# Mutating a nanobody against DivK

The target was the polar-differentiation response regulator DivK.

Target sequence: MTQMYDNKEISENTKESMTRPKILVVEDNLLNMELVFDILKSLGFVVHGAINGEEAIKMVENEHYDLILMDIELPGKDGISAIRIIKSKPGYNDVPTIALTAFAMKGDREKFLAAGFDDYIAKPIDVPGFMKQMQKYKKS

Starting nanobody, numbered sequentially along the chain: QLQLVESGGGLVQAGGSLRLSCTASGSTTMMGWFRQGPGKEREFVAVIFVESGSTYYVDSVKGRFTISRDNAKNTLYLQMNSLKSEDTAVYYCAATADDDTHRTYWGKGTRVTVSS

All structures and binding outcomes described here were computed, and none was measured.

## Variant 1: M30Q

In the starting nanobody, Met30 lay against the target's Leu31. With glutamine in its place, the modelled interface improved, and M30Q became part of the baseline.

Gln30 kept the Leu31 contact and added a hydrogen bond to the target's Asn32, while the binder's Trp106 came into contact with the target's Leu30. Glutamine has about the same reach as methionine but ends in a neutral amide. It probably suited a spot where a hydrophobic residue and a polar one sit side by side.

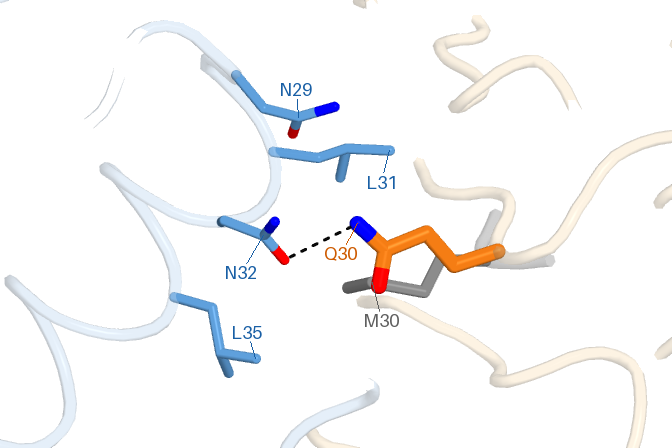
M30Q, with the old side chain in gray, the new one in orange, and the target's Asn29, Leu31, Asn32 and Leu35 in blue. Here and below, any dashes link polar atoms that lie close in one sampled model; the text goes by what most predictions agree on, which may be fewer bonds.

## Variant 2: S52D

The binder's Ser52, which had no consistent contact with DivK, was changed to aspartate. Predicted affinity fell sharply, so serine stayed.

The variant could not be placed reliably on the target, leaving no contacts to explain the loss. An added negative charge might be unwelcome near this fairly acidic site, or it might disturb the binder's own loop, but both are guesses.

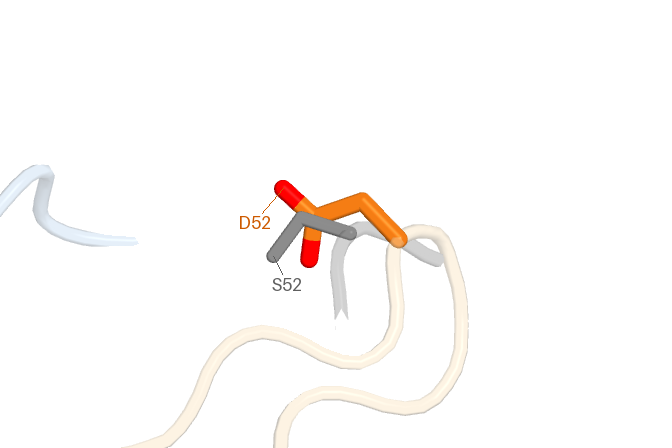
S52D, with no target residue near enough to be drawn.

## Variant 3: F49M

This mutation put methionine in place of the binder's Phe49, whose ring rested on the target's Leu35 and Pro124. The variant was expected to be a weaker binder than the baseline and was dropped.

Met49 still touched Pro124 but no longer met Leu35. Methionine is hydrophobic too, but a thin, flexible chain may span these residues less well than a flat ring.

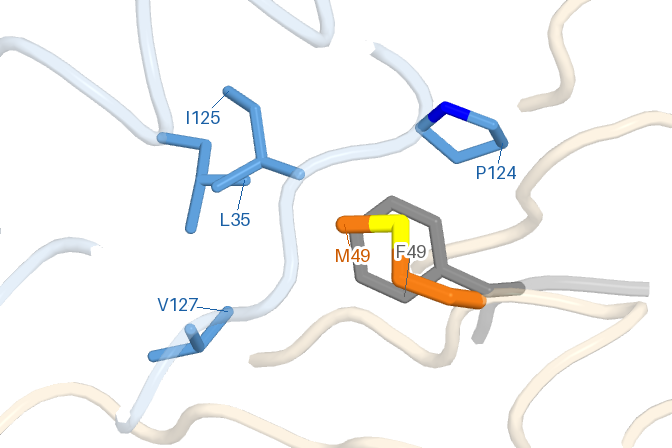
F49M beside the target's Leu35, Pro124, Ile125 and Val127.

## Variant 4: Q30R

The binder's Gln30, which touched the target's Leu31 and hydrogen-bonded to Asn32, was replaced by arginine. The mutation was predicted to be severely damaging, and the baseline kept glutamine.

No dependable bound structure emerged. Arginine can donate hydrogen bonds, but it is longer than glutamine and positively charged, so it may have been hard to accommodate in the space the amide had occupied.

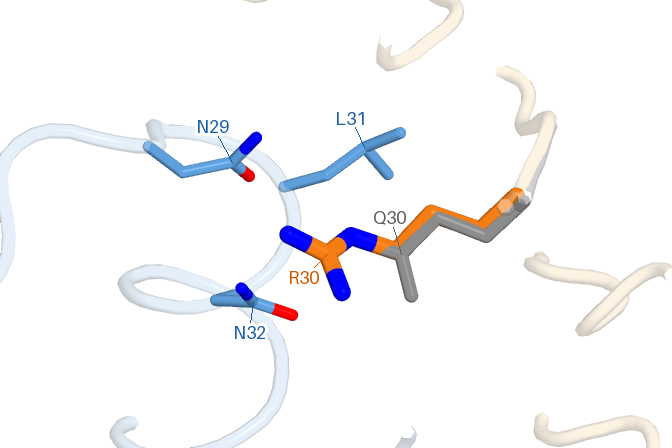
Q30R laid onto the baseline's pose, near the target's Asn29, Leu31 and Asn32.

## Variant 5: F49I

Isoleucine was tried in place of the binder's Phe49, still in contact with the target's Leu35 and Pro124. The modelled interface deteriorated badly, and the mutation was discarded.

How this variant would sit on DivK was uncertain. Isoleucine branches close to the backbone and has less reach than phenylalanine, which suggests that the position needed a particular length and shape as well as hydrophobicity.

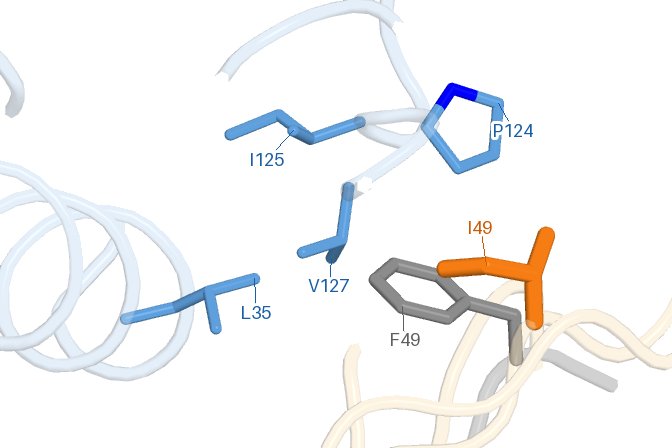
F49I with the target's Leu35, Pro124, Ile125 and Val127.

## Variant 6: T104V

Valine replaced the binder's Thr104, which had hydrogen-bonded to the target's Asn29 and to the backbone of Leu30 and Leu31, besides leaning on Leu30. Predicted affinity dropped steeply, and threonine was retained.

There was no trustworthy pose to inspect, but the chemistry is informative. Valine has nearly the shape of threonine, with a methyl where the hydroxyl would be. The likely cause was therefore the loss of that hydroxyl's hydrogen bonds at the start of a target helix, where exposed backbone amides need partners.

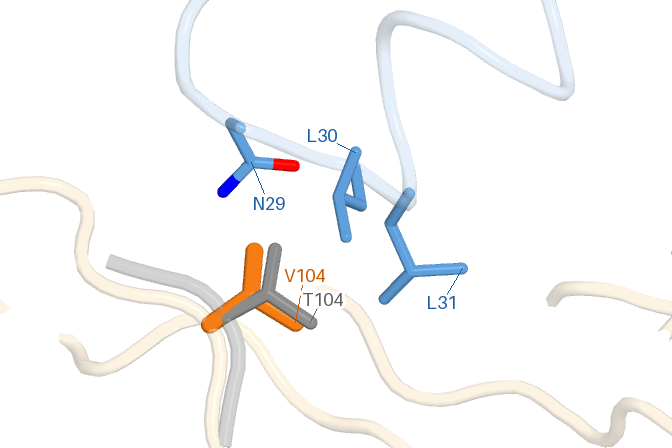
T104V superimposed on the baseline's pose, next to the target's Asn29, Leu30 and Leu31.

## Variant 7: Q30L

Here the binder's Gln30, the partner of the target's Leu31 and Asn32, became leucine. The result was expected to be a much weaker binder and was not carried forward.

The prediction did not settle on a convincing complex. Leucine could in principle pack against Leu31, but it has no polar group to offer Asn32, and its branched end may fit less well than an unbranched chain.

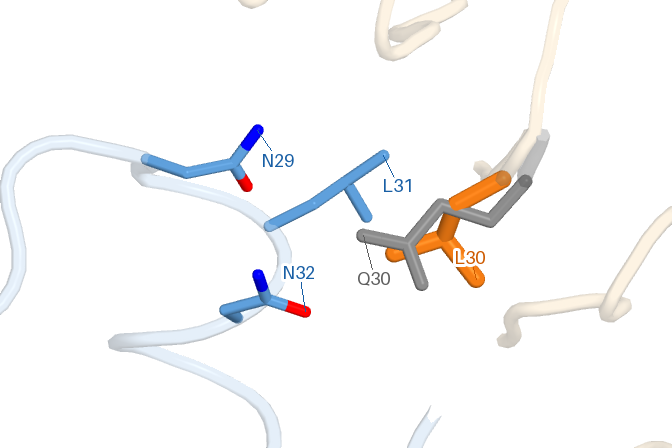
Q30L placed on the baseline's pose, with the target's Asn29, Leu31 and Asn32.

## Variant 8: D98A

Asp98, in the nanobody's CDR3 loop, made no lasting contact with the target and was trimmed to alanine. Predicted affinity rose, and D98A joined M30Q in the baseline.

Ala98 had no regular target contact either, but its neighbors changed partners. The backbone hydrogen bond to the target's Asn29 now came from the binder's Thr101 instead of His102. The benefit was probably indirect: the loop may have settled differently, or losing a negative charge may have eased repulsion from acidic target residues.

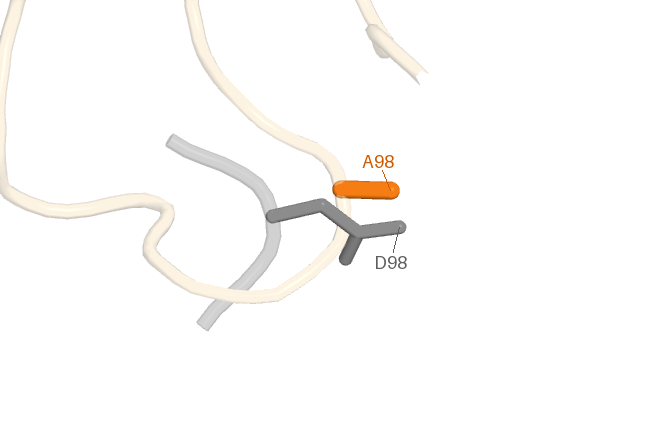
D98A, with no target residue within drawing distance.

## Variant 9: Q30Y

On the new baseline, tyrosine replaced the binder's Gln30, which still touched the target's Leu31 and hydrogen-bonded to Asn32. The modelled interface deteriorated greatly, so glutamine remained.

Tyr30 kept a hydrogen bond to Asn32 and packed against the target's Leu31, Asn32 and Pro124. Elsewhere, however, the binder's Phe44 lost contact with the target's Leu35. The bulky ring may have made room for itself by shifting the rest of the nanobody, at a cost that its extra contacts did not repay.

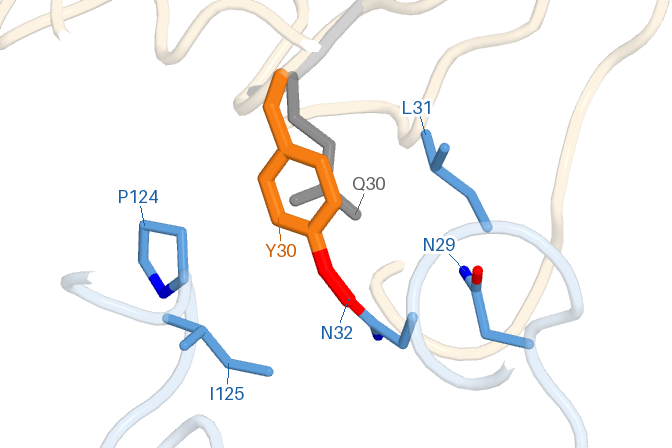
Q30Y among the target's Asn29, Leu31, Asn32, Pro124 and Ile125.

## Variant 10: R103Y

The binder's Arg103 only grazed the target's Asn29. Changing it to tyrosine was predicted to be highly damaging, and the baseline stood.

Tyr103 brushed Asn29 just as lightly, so the contacts did not explain the result. Arginine may have supported the loop's shape or supplied a useful positive charge.

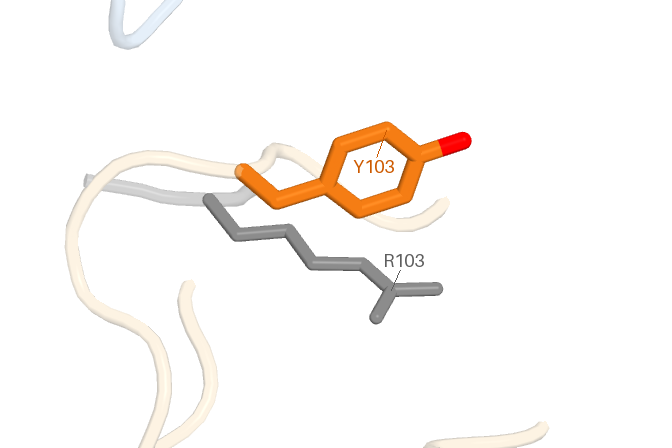
R103Y, with no target residue close enough to appear.

## Variant 11: H102Y

Tyrosine was substituted for the binder's His102, which in this baseline sat against the target's Asp28 and Pro75 and hydrogen-bonded to the backbone of Glu73. Predicted affinity fell a long way, and histidine was kept.

Tyr102 made none of those contacts and instead formed a backbone hydrogen bond to the target's Asn29. The binder's Thr104 also gained contact with the target's Leu30. Histidine's compact ring and its nitrogens probably matched these target loops in a way that the longer phenol could not.

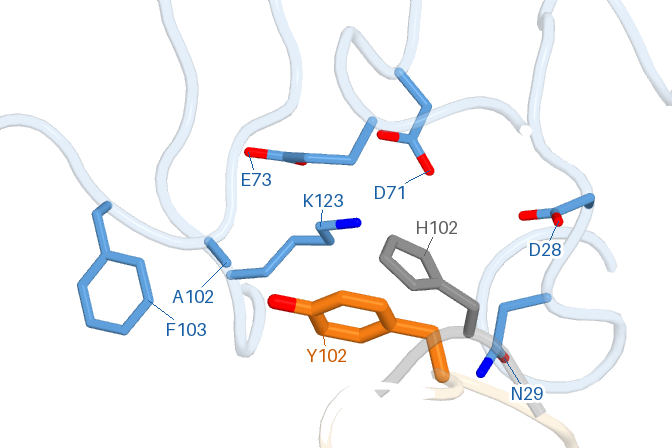
H102Y with nearby target residues, including Asp28, Asn29, Asp71 and Glu73.

## Variant 12: Y56S

The binder's Tyr56 lay across the target's Leu35, Asp38, Ile39 and Val127 and hydrogen-bonded to Asp38. With serine there, the nanobody was expected to be a far weaker binder, and the mutation was rejected.

No bound arrangement was predicted with confidence. Serine retains a hydroxyl, but it presumably could neither cover the hydrophobic surface nor carry that hydroxyl out to Asp38.

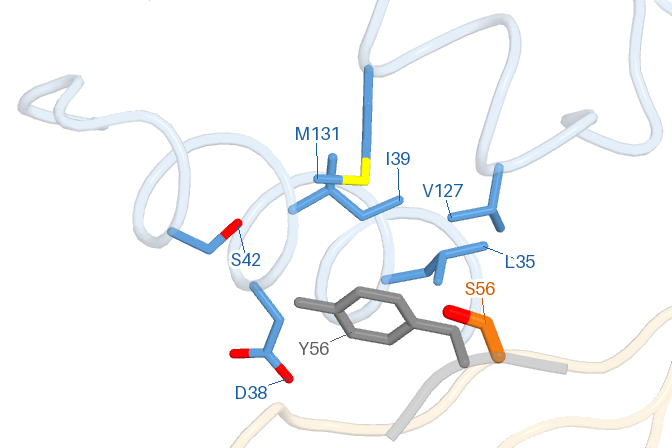
Y56S facing the target's Leu35, Asp38, Ile39, Ser42, Val127 and Met131.

## Variant 13: F49M

Methionine again replaced the binder's Phe49, this time with D98A present and the ring touching the target's Leu35, Pro124, Ile125 and Val127. The mutation was predicted to be tolerated, with essentially no change, and the baseline kept phenylalanine.

Met49 contacted only Ile125, so the contacts did not account for the even result. The same mutation had lowered predicted affinity before D98A, which suggests that methionine's ability to stand in for the ring depended on the rest of the interface.

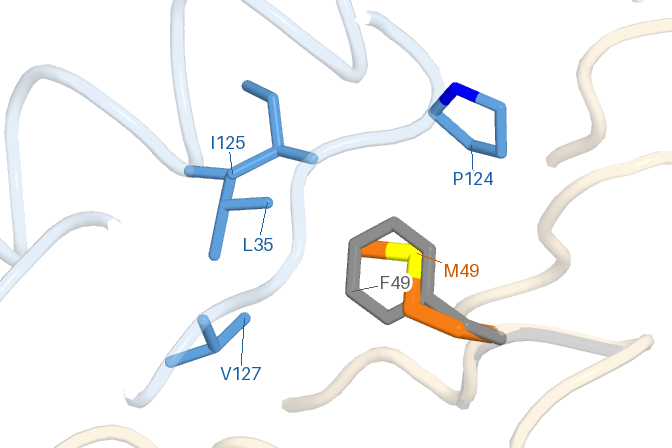
F49M shown against the target's Leu35, Pro124, Ile125 and Val127.

## Variant 14: T101Y

The binder's Thr101, whose backbone hydrogen-bonded to the target's Asn29, was changed to tyrosine. Predicted affinity stayed about level, and the mutation was not adopted.

Tyr101 made the same backbone bond. Because that interaction did not involve the side chain, there was probably little for a larger residue to disrupt.

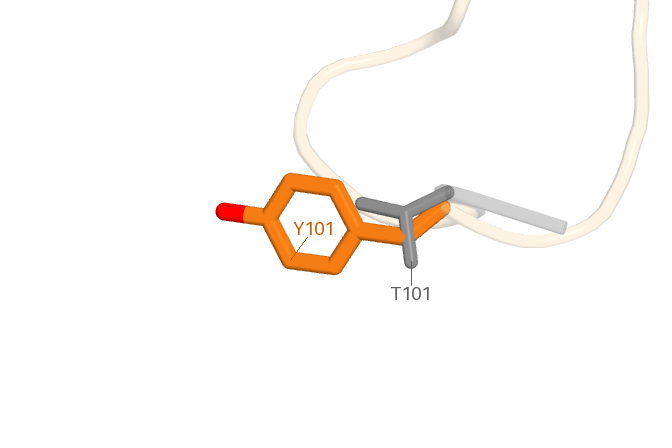
T101Y, with no target residue in range to be shown.

## Variant 15: F49Y

This mutation added a hydroxyl to the binder's Phe49, the ring lying on the target's Leu35, Pro124, Ile125 and Val127. The modelled interface deteriorated, and phenylalanine stayed.

Tyr49 gained a hydrogen bond to the target's Asn32 and still met Leu35 and Pro124, but it lost Ile125 and Val127. The binder's Val47 also parted from Leu35, and its Thr104 lost the bond to the backbone of the target's Leu31. Satisfying the new hydroxyl may have pulled the ring, and the surrounding interface, out of position.

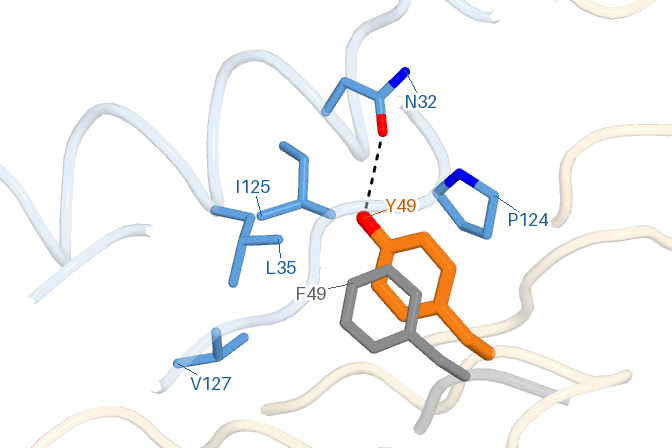
F49Y alongside the target's Asn32, Leu35, Pro124, Ile125 and Val127.

## The final design: M30Q and D98A

The best design carried M30Q and D98A. It was expected to be a much stronger binder than the starting nanobody, although confidence in its modelled interface was only moderate.

Final sequence: QLQLVESGGGLVQAGGSLRLSCTASGSTTQMGWFRQGPGKEREFVAVIFVESGSTYYVDSVKGRFTISRDNAKNTLYLQMNSLKSEDTAVYYCAATAADDTHRTYWGKGTRVTVSS

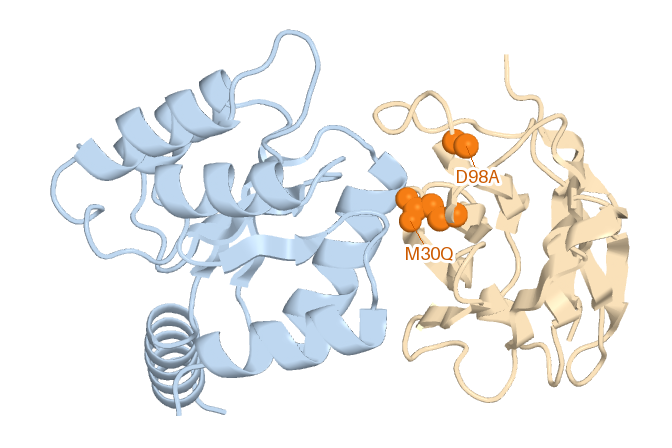
The whole final complex, with DivK in pale blue, the nanobody in pale orange and the side chains that differ from the start as orange spheres.

## What DivK wants from a binder

The predictions favored aromatic side chains over the hydrophobic surface formed by the target's Leu35, Ile39, Pro124, Ile125 and Val127. Binder position 56 did best with tyrosine, which also hydrogen-bonded to the target's Asp38. Position 49 favored phenylalanine over isoleucine or tyrosine, and accepted methionine only alongside D98A. The binder's Phe34, Phe44, Val47 and Val58 added packing along the target helix from Leu31 to Asp38, but were never varied.

At the start of that helix, the predictions favored closely fitted polar groups: the binder's Gln30 for the target's Asn32, and its Thr104 for Asn29 and the adjoining backbone. The binder's Thr96 and the backbone of Thr101 also bonded to Asn29, while its His102 reached the target's Asp28, Glu73 and Pro75.

The mutations to avoid, by these predictions, were arginine, leucine or tyrosine at binder position 30, loss of the ring at 56 or the hydroxyl at 104, and tyrosine at 102. Binder residues with little direct contact mattered too. Position 101 tolerated tyrosine, but the predictions favored keeping Ser52 and Arg103, and preferred alanine to aspartate at 98.